# Mutating a minibinder against a Mycoplasmatota ABM domain-containing protein

Target: MIFVKATTYVINPEKMKPFLDYLYVLTKKTRMLEMNLSFEYGIQEDDKVVLVERWSTEKDCQDYLRNPEFKEEIETLEKMSKKVINLYQFTTIK

Starting binder: DRMLRLIEELIRMAEEDDVDPEVRYKLKVLRKLYRAGAAAASFFAPGGSNPIRQRFQRLLYRLQFQLEEYPDNPEAAEEMRSILEQMLEMFQ

Folding the sequences together gives this model.
Amino acid sequence: MIFVKATTYVINPEKMKPFLDYLYVLTKKTRMLEMNLSFEYGIQEDDKVVLVERWSTEKDCQDYLRNPEFKEEIETLEKMSKKVINLYQFTTIK
Amino acid sequence: DRMLRLIEELIRMAEEDDVDPEVRYKLKVLRKLYRAGAAAASFFAPGGSNPIRQRFQRLLYRLQFQLEEYPDNPEAAEEMRSILEQMLEMFQ
């Protein structure tokens, strides 16, 4: 059983490059966490970035969001966005 | 535990070399299952000739070889995914 979370960030296209540069650094740091199983993103259309995360448990994702080392960086990423959409999240049955 | 240390080393190598995302993910799932299986004891019961443990170890060494020699090769990525699928099935 694992926790899956997908997020869409709607971005002003002029800010896409600095957004992706910032997200790259966040990605490398997040993947170092033992309980992060995957952290992958891609561009959708010219104005959206979709991030898909996998965590060992939902609690591990919640702890990540509260972790002082990551909390400000995650909030900065959201501030760089026009809109943040939670596409879906769930815990796998198997 | 020597197998756990090898799995952790493979994870670091795969992340550093930006290896195929599915390989990186399956390595981390493998670590999760190995830790849970080690707690259960029966899968990795000590003994010089445990054939399940020996097969698992051989698959780990094959995986290590592909990661060290061909980290960016698509055919190696497919081989690594296949090896990992076989290993993950051993916990089912």
């Amino acid at each position: 059983m694992i926790f899956v979370k997908a997020t869409t960030y709607v971005i002003n296209p002029e800010k896409m490059k600095p957004f992706l540069d910032y997200l790259y650094v966040l990605t490398k740091k997040t993947r170092m966490l033992e309980m992060n199983l995957s952290f992958e993103y891609g561009i959708q259309e010219d104005d959206k970035v979709v991030l898909v995360e996998r965590w060992s448990t939902e609690k591990d994702c919640q702890d990540y969001l509260r972790n002082p080392e990551f909390k400000e960086e995650i909030e900065t990423l959201e501030k760089m966005s026009k809109k943040v959409i939670n596409l879906y999240q769930f815990t796998t049955i198997k | 535990d020597r197998m756990l240390r090898l799995i952790e080393e493979l994870i670091r190598m795969a992340e550093e070399d930006d290896v195929d995302p599915e390989v990186r993910y399956k390595l981390k799932v493998l670590r999760k299952l190995y830790r849970a299986g080690a707690a259960a004891a029966s899968f990795f019961a000590p003994g010089g000739s445990n054939p399940i443990r020996q097969r698992f170890q051989r698959l780990l060494y094959r995986l290590q070889f592909q990661l060290e020699e061909y980290p960016d090769n698509p055919e190696a990525a497919e081989e690594m995914r296949s090896i990992l699928e076989q290993m993950l099935e051993m916990f089912q």

The site spanned a helical stretch of the target (K28, R31), a loop (E34, N36) and strand residues (L37, S38, E40, R54). The 92-residue binder met it mainly with helix 2. All structures and outcomes here were computed, and none was tested experimentally.

## E15Y and K28P

Binder E15 rested against target R31, while binder K28 touched target L37 and hydrogen-bonded to the backbone of target R31 and N36. The mutations were predicted to impair binding severely. No reliable complex emerged. Proline cannot make those bonds and may have distorted helix 2.

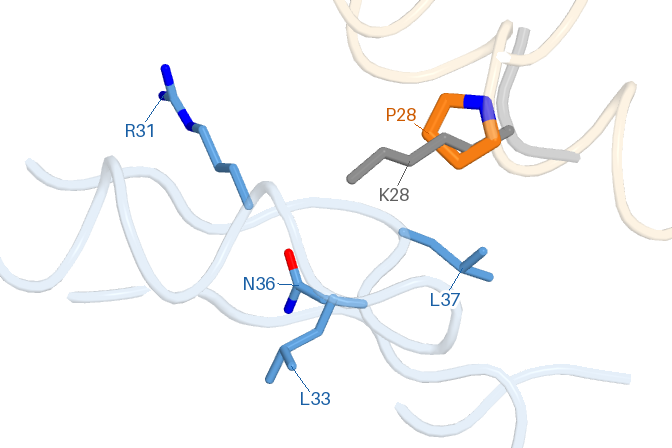
Binder K28P near target R31, N36 and L37, with the old side chain gray, the new orange and target residues blue. Only one of the repeated predictions is pictured each time, with dashes for its possible hydrogen bonds; a bond that most other predictions lack is treated as absent in the text.

## R31D, K32R and R35Q

Binder R31 and R35 both gripped target E34, and binder K32 touched target S56. Relative to the start, this mutant seemed to strongly disfavor complex formation. Its placement was uncertain; trading two positive charges for an acid and an amide plausibly suited E34 poorly.

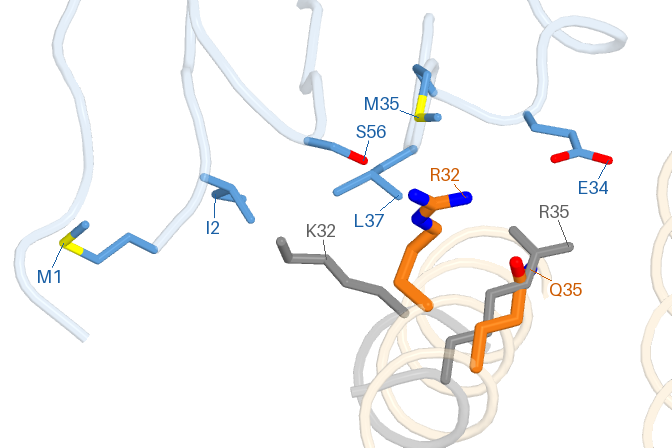
Binder K32R and R35Q near target E34 and S56.

## A40S and E85D

Neither binder A40, in a loop, nor E85, in helix 4, had a steady target contact. Predicted affinity fell sharply. No dependable pose remained, which the contacts did not explain.

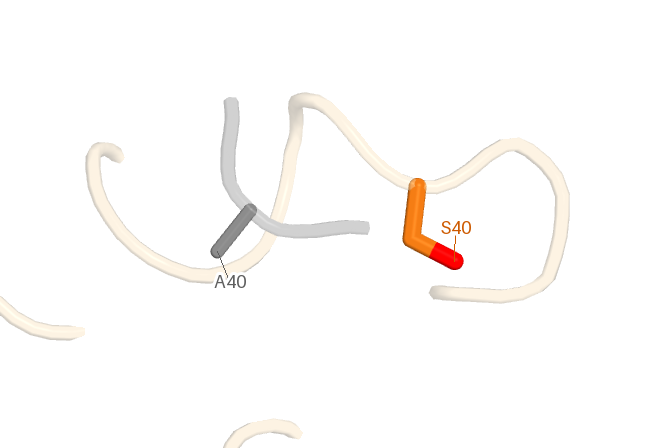
Binder A40S, overlaid on the earlier pose.

## V29Q and R35K

Binder V29 grazed target L37, and binder R35 formed a salt bridge with target E34. The complex was predicted to form far less readily, with no settled geometry. Lysine kept the charge, so arginine's shape or the nonpolar valine may have mattered.

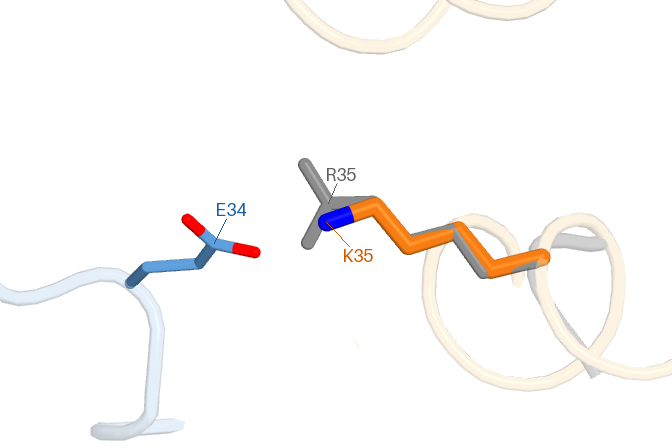
Binder R35K beside target E34, overlaid on the earlier pose.

## R24E and Y25F

Binder R24 paired with target E40, close to the positive target R31. Binder Y25 lay against target I2, L37, S38 and R54. The mutations were expected to weaken binding greatly. The binder could not be placed reliably, perhaps through repulsion from E40 or loss of the tyrosine hydroxyl.

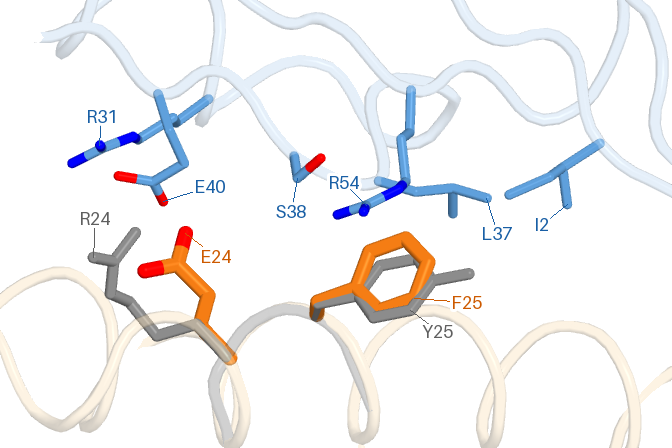
Binder R24E and Y25F near target L37 and E40, overlaid on the earlier pose.

## R24P, Y25P and R31E

These binder positions held target E40, the patch around L37, and E34, respectively. The mutant seemed to disfavor association heavily and gave no trustworthy pose. Consecutive prolines likely disrupted helix 2, and the new glutamate could have repelled E34.

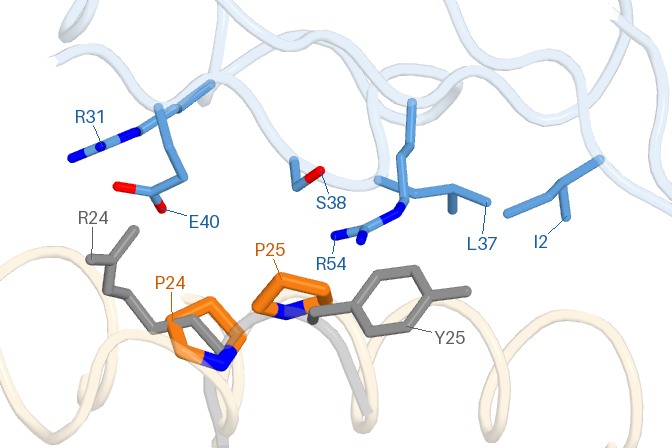
Binder R24P and Y25P near target L37 and E40, overlaid on the earlier pose.

## D18P, R24K and R31K

Binder D18 formed salt bridges with target K28 and R31, while the two binder arginines engaged target E40 and E34. Computed affinity dropped steeply, and the pose was unresolved. Proline removed a complementary charge, and lysine may have imitated arginine poorly.

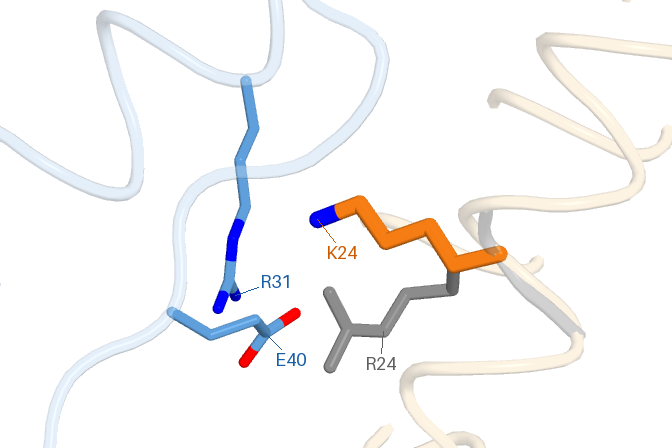
Binder R24K near target R31 and E40, overlaid on the earlier pose.

## K28R and Q57E

Binder K28 bonded to the target backbone, whereas binder Q57 had no lasting contact. The complex was expected to form less readily. No convincing pose was found; arginine's broad tip may not have fitted where lysine's compact amine did.

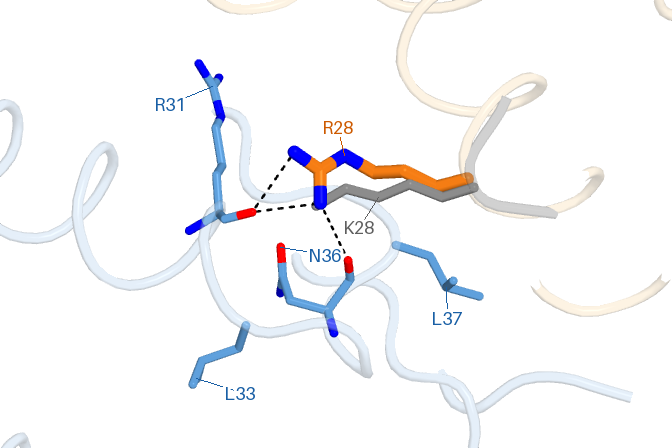
Binder K28R near target R31, L33, N36 and L37.

## E15L and D18E

Binder E15 leaned on target R31, and binder D18 paired with target K28 and R31. These mutations were predicted to improve binding, and the mutant became the best design so far.

Binder L15 still touched target R31, perhaps suiting its aliphatic stem. The longer E18 kept the bridge to target K28, lost that to R31 and hydrogen-bonded to target Y24. Binder K28 gained a backbone bond to target L33. Either mutation could have been responsible.

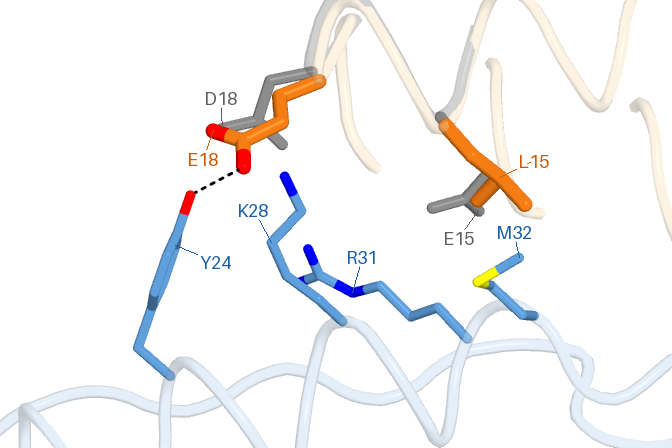
Binder E15L and D18E near target Y24, K28 and R31.

## E18Q, P21K and R35L

Binder E18 held target Y24 and K28, binder P21 touched target E40, and binder R35 paired with target E34. Against the new best design, the mutant seemed to disfavor the complex markedly. Its pose was unreliable, possibly because two salt bridges became impossible.

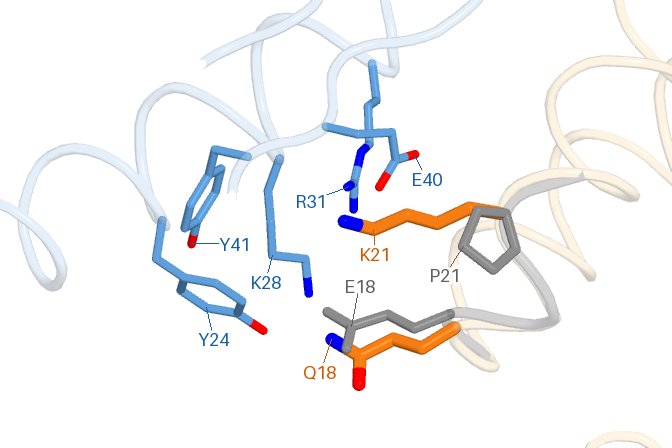
Binder E18Q and P21K near target Y24, K28 and E40, overlaid on the earlier pose.

## R24A and Y25K

Binder R24 bridged to target E40, and binder Y25 covered the patch around target L37. Modelled affinity decreased greatly, with no clear docking. Alanine could not bridge, and lysine likely replaced the ring poorly beside the positive target R54.

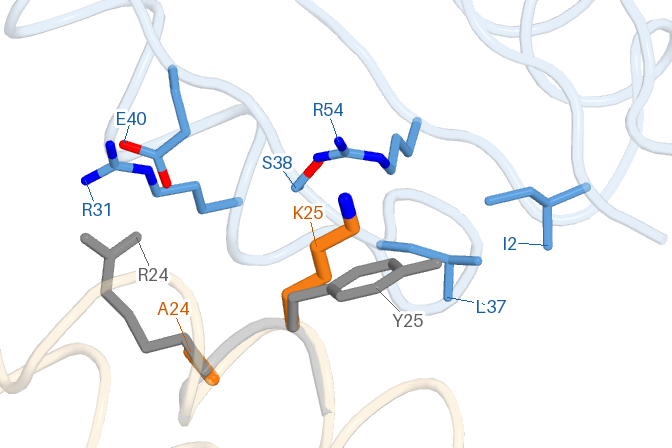
Binder R24A and Y25K near target L37, E40 and R54, overlaid on the earlier pose.

## R24Y and L60M

Binder R24 paired with target E40, while binder L60 made no steady contact. The complex was predicted to form less readily.

The new tyrosine hydrogen-bonded to target R31, E40 and the F39 backbone, and touched S38. However, the salt bridge was gone, and binder R31 stopped packing against target E34. The added bonds may not have repaid these losses, though L60M could also have contributed.

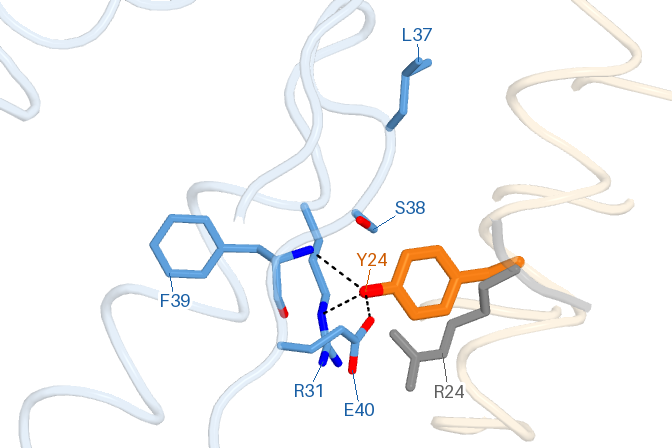
Binder R24Y among target R31, S38, F39 and E40.

## E18M, R24W and Y25N

Binder E18 and R24 supplied salt bridges to target K28 and E40, and binder Y25 lay on target L37. The mutations were predicted to impair binding badly. No credible pose survived, plausibly because both charges and the tyrosine ring disappeared together.

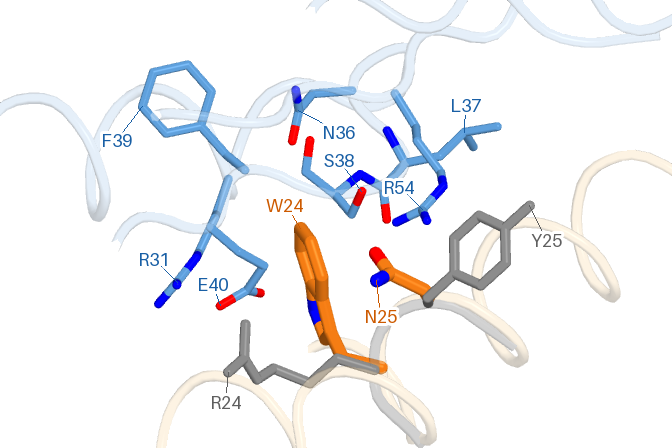
Binder R24W and Y25N near target L37, S38 and E40, overlaid on the earlier pose.

## L30V, Q66L and E68R

Binder L30, in helix 2, and Q66 and E68, in helix 3, lacked steady target contacts. The mutant seemed to favor complex formation, and all three mutations were carried forward. The new residues also made no steady contacts, so the interface offered no explanation.

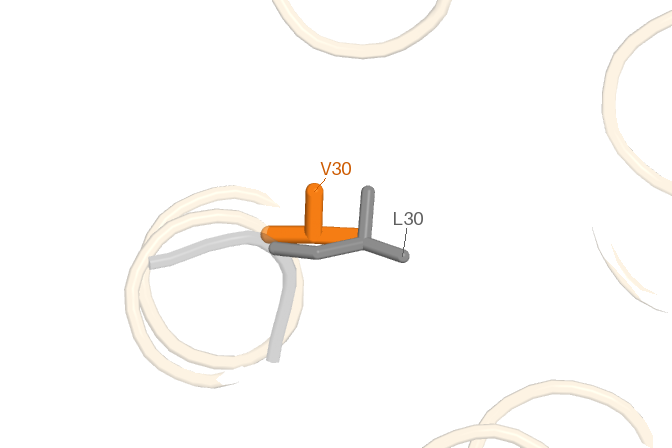
Binder L30V, with no target residue close enough to draw.

## L15I and Y25I

Binder L15 touched target R31, and binder Y25 spanned target I2, L37, S38 and R54. Predicted affinity fell far below that of the best design so far. The pose was indeterminate; isoleucine branches near the backbone and may have reached neither surface well.

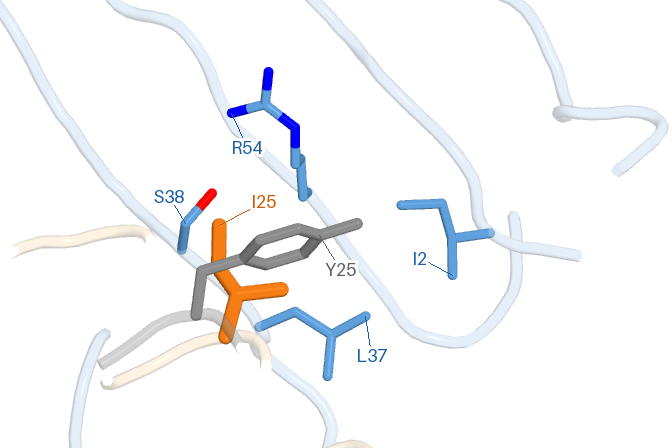
Binder Y25I near target I2, L37, S38 and R54.

## L10T and R31M

Binder L10, in helix 1, had no steady contact, and binder R31 by now only packed against target E34. The complex was expected to form more readily, and both mutations were kept.

Binder M31 preserved that packing, suggesting that no charge was needed here, while T10 made no steady contact. Binder D17 took over from E18 in holding target Y24 and K28, and the binder L15 backbone bonded to target K28. Binder E8 came near the like-charged target E34. Neither mutation was tested alone.

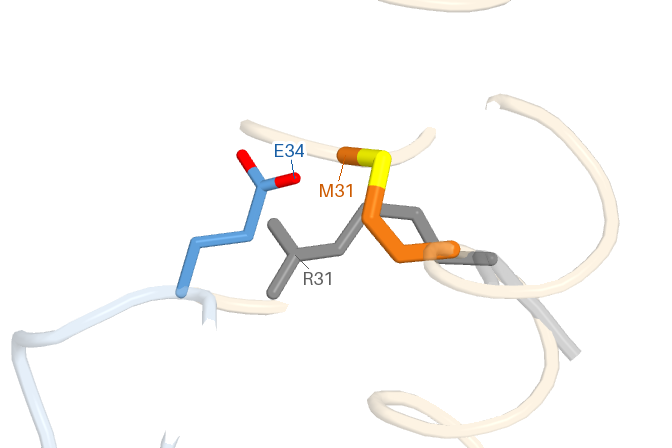
Binder R31M beside target E34.

## D17N and R35M

Binder D17 held target Y24 and K28, and binder R35 bridged to target E34. The mutations were expected to impair binding.

Binder N17 lost steady contact, although E18 regained target Y24. Binder M35 still touched target E34, but the L15 backbone bond vanished. Losing two salt bridges was a likely cause.

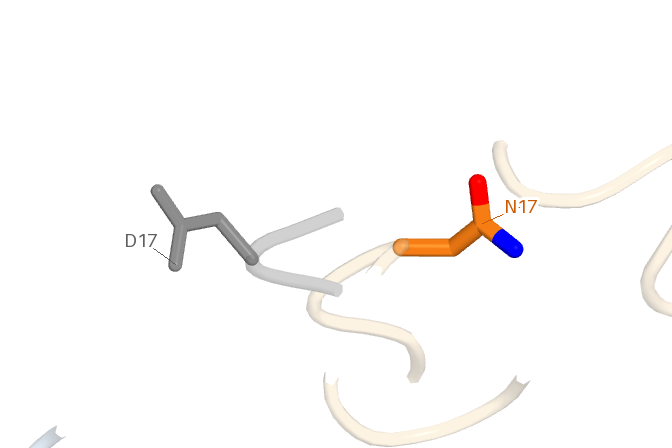
Binder D17N, with the old binder overlaid on the new pose.

## E16D, D17M and K28W

Binder E16 brushed target K28, binder D17 held target Y24 and K28, and binder K28 bonded to the backbone of target R31, L33 and N36. This mutant seemed to strongly disfavor the complex and had no reliable pose. Methionine removed a salt bridge, and tryptophan was probably too bulky to replace lysine.

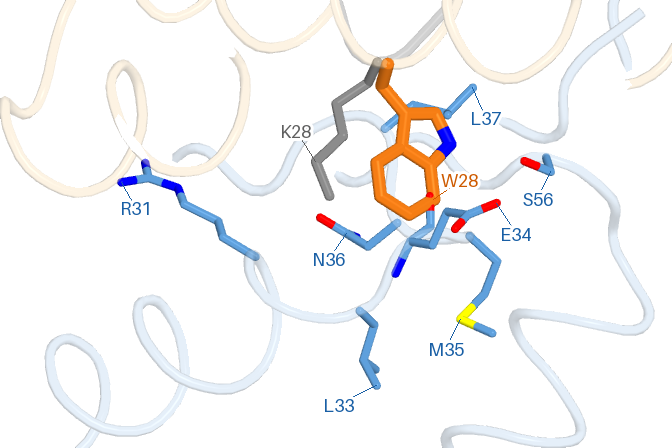
Binder K28W near target R31, L33 and N36, overlaid on the earlier pose.

## E16D, R24E and K32R

Binder E16 skimmed target K28, binder R24 paired with target E40, and binder K32 touched target S56. Computed affinity decreased sharply.

Binder E24 and D17 now bridged to target R31, which D16 grazed, and binder R32 bonded to the target M1 backbone. Binder Y25 lost target S38. Giving up E40 for R31 may have pulled the binder off its favored position.

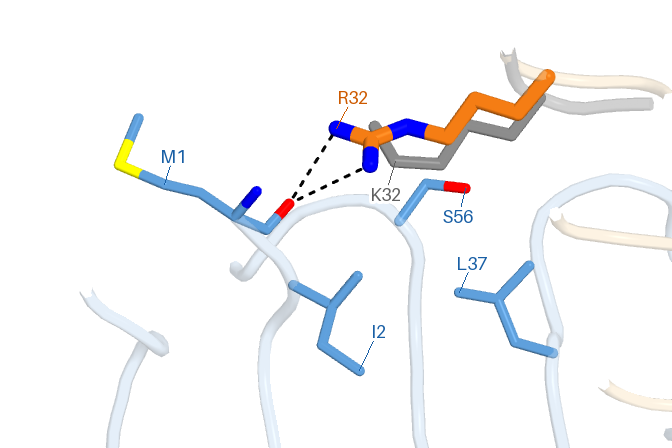
Binder K32R near target M1, I2, L37 and S56.

## What the target wants

The best design overall carried L10T, E15L, D18E, L30V, R31M, Q66L and E68R. It had a confidently modelled interface and was predicted to bind far better than the start.

Final binder: DRMLRLIEETIRMALEDEVDPEVRYKLKVVMKLYRAGAAAASFFAPGGSNPIRQRFQRLLYRLQFLLREYPDNPEAAEEMRSILEQMLEMFQ

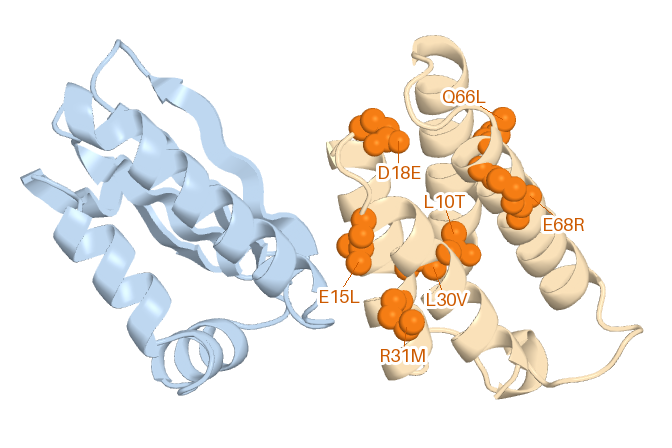
The final complex, with the target pale blue, the binder pale orange and mutated side chains as orange spheres.

The predictions favored keeping the core of binder helix 2: arginine at 24 for target E40, tyrosine at 25 for the patch around target L37, lysine at 28 for the target backbone, and arginine at 35 for target E34. Binder P21 and K32 added packing. Every mutant altering these positions fared worse, though each carried several mutations, so individual blame remained uncertain.

They also favored an acid in the binder loop at 17 or 18, facing target Y24 and K28. Leucine at 15 and methionine at 31 were compatible with packing on target R31 and E34. The modelled results argued against new prolines in helix 2, bulkier residues at 28, acids at 24 or 31, and giving up salt bridges, even in exchange for more hydrogen bonds.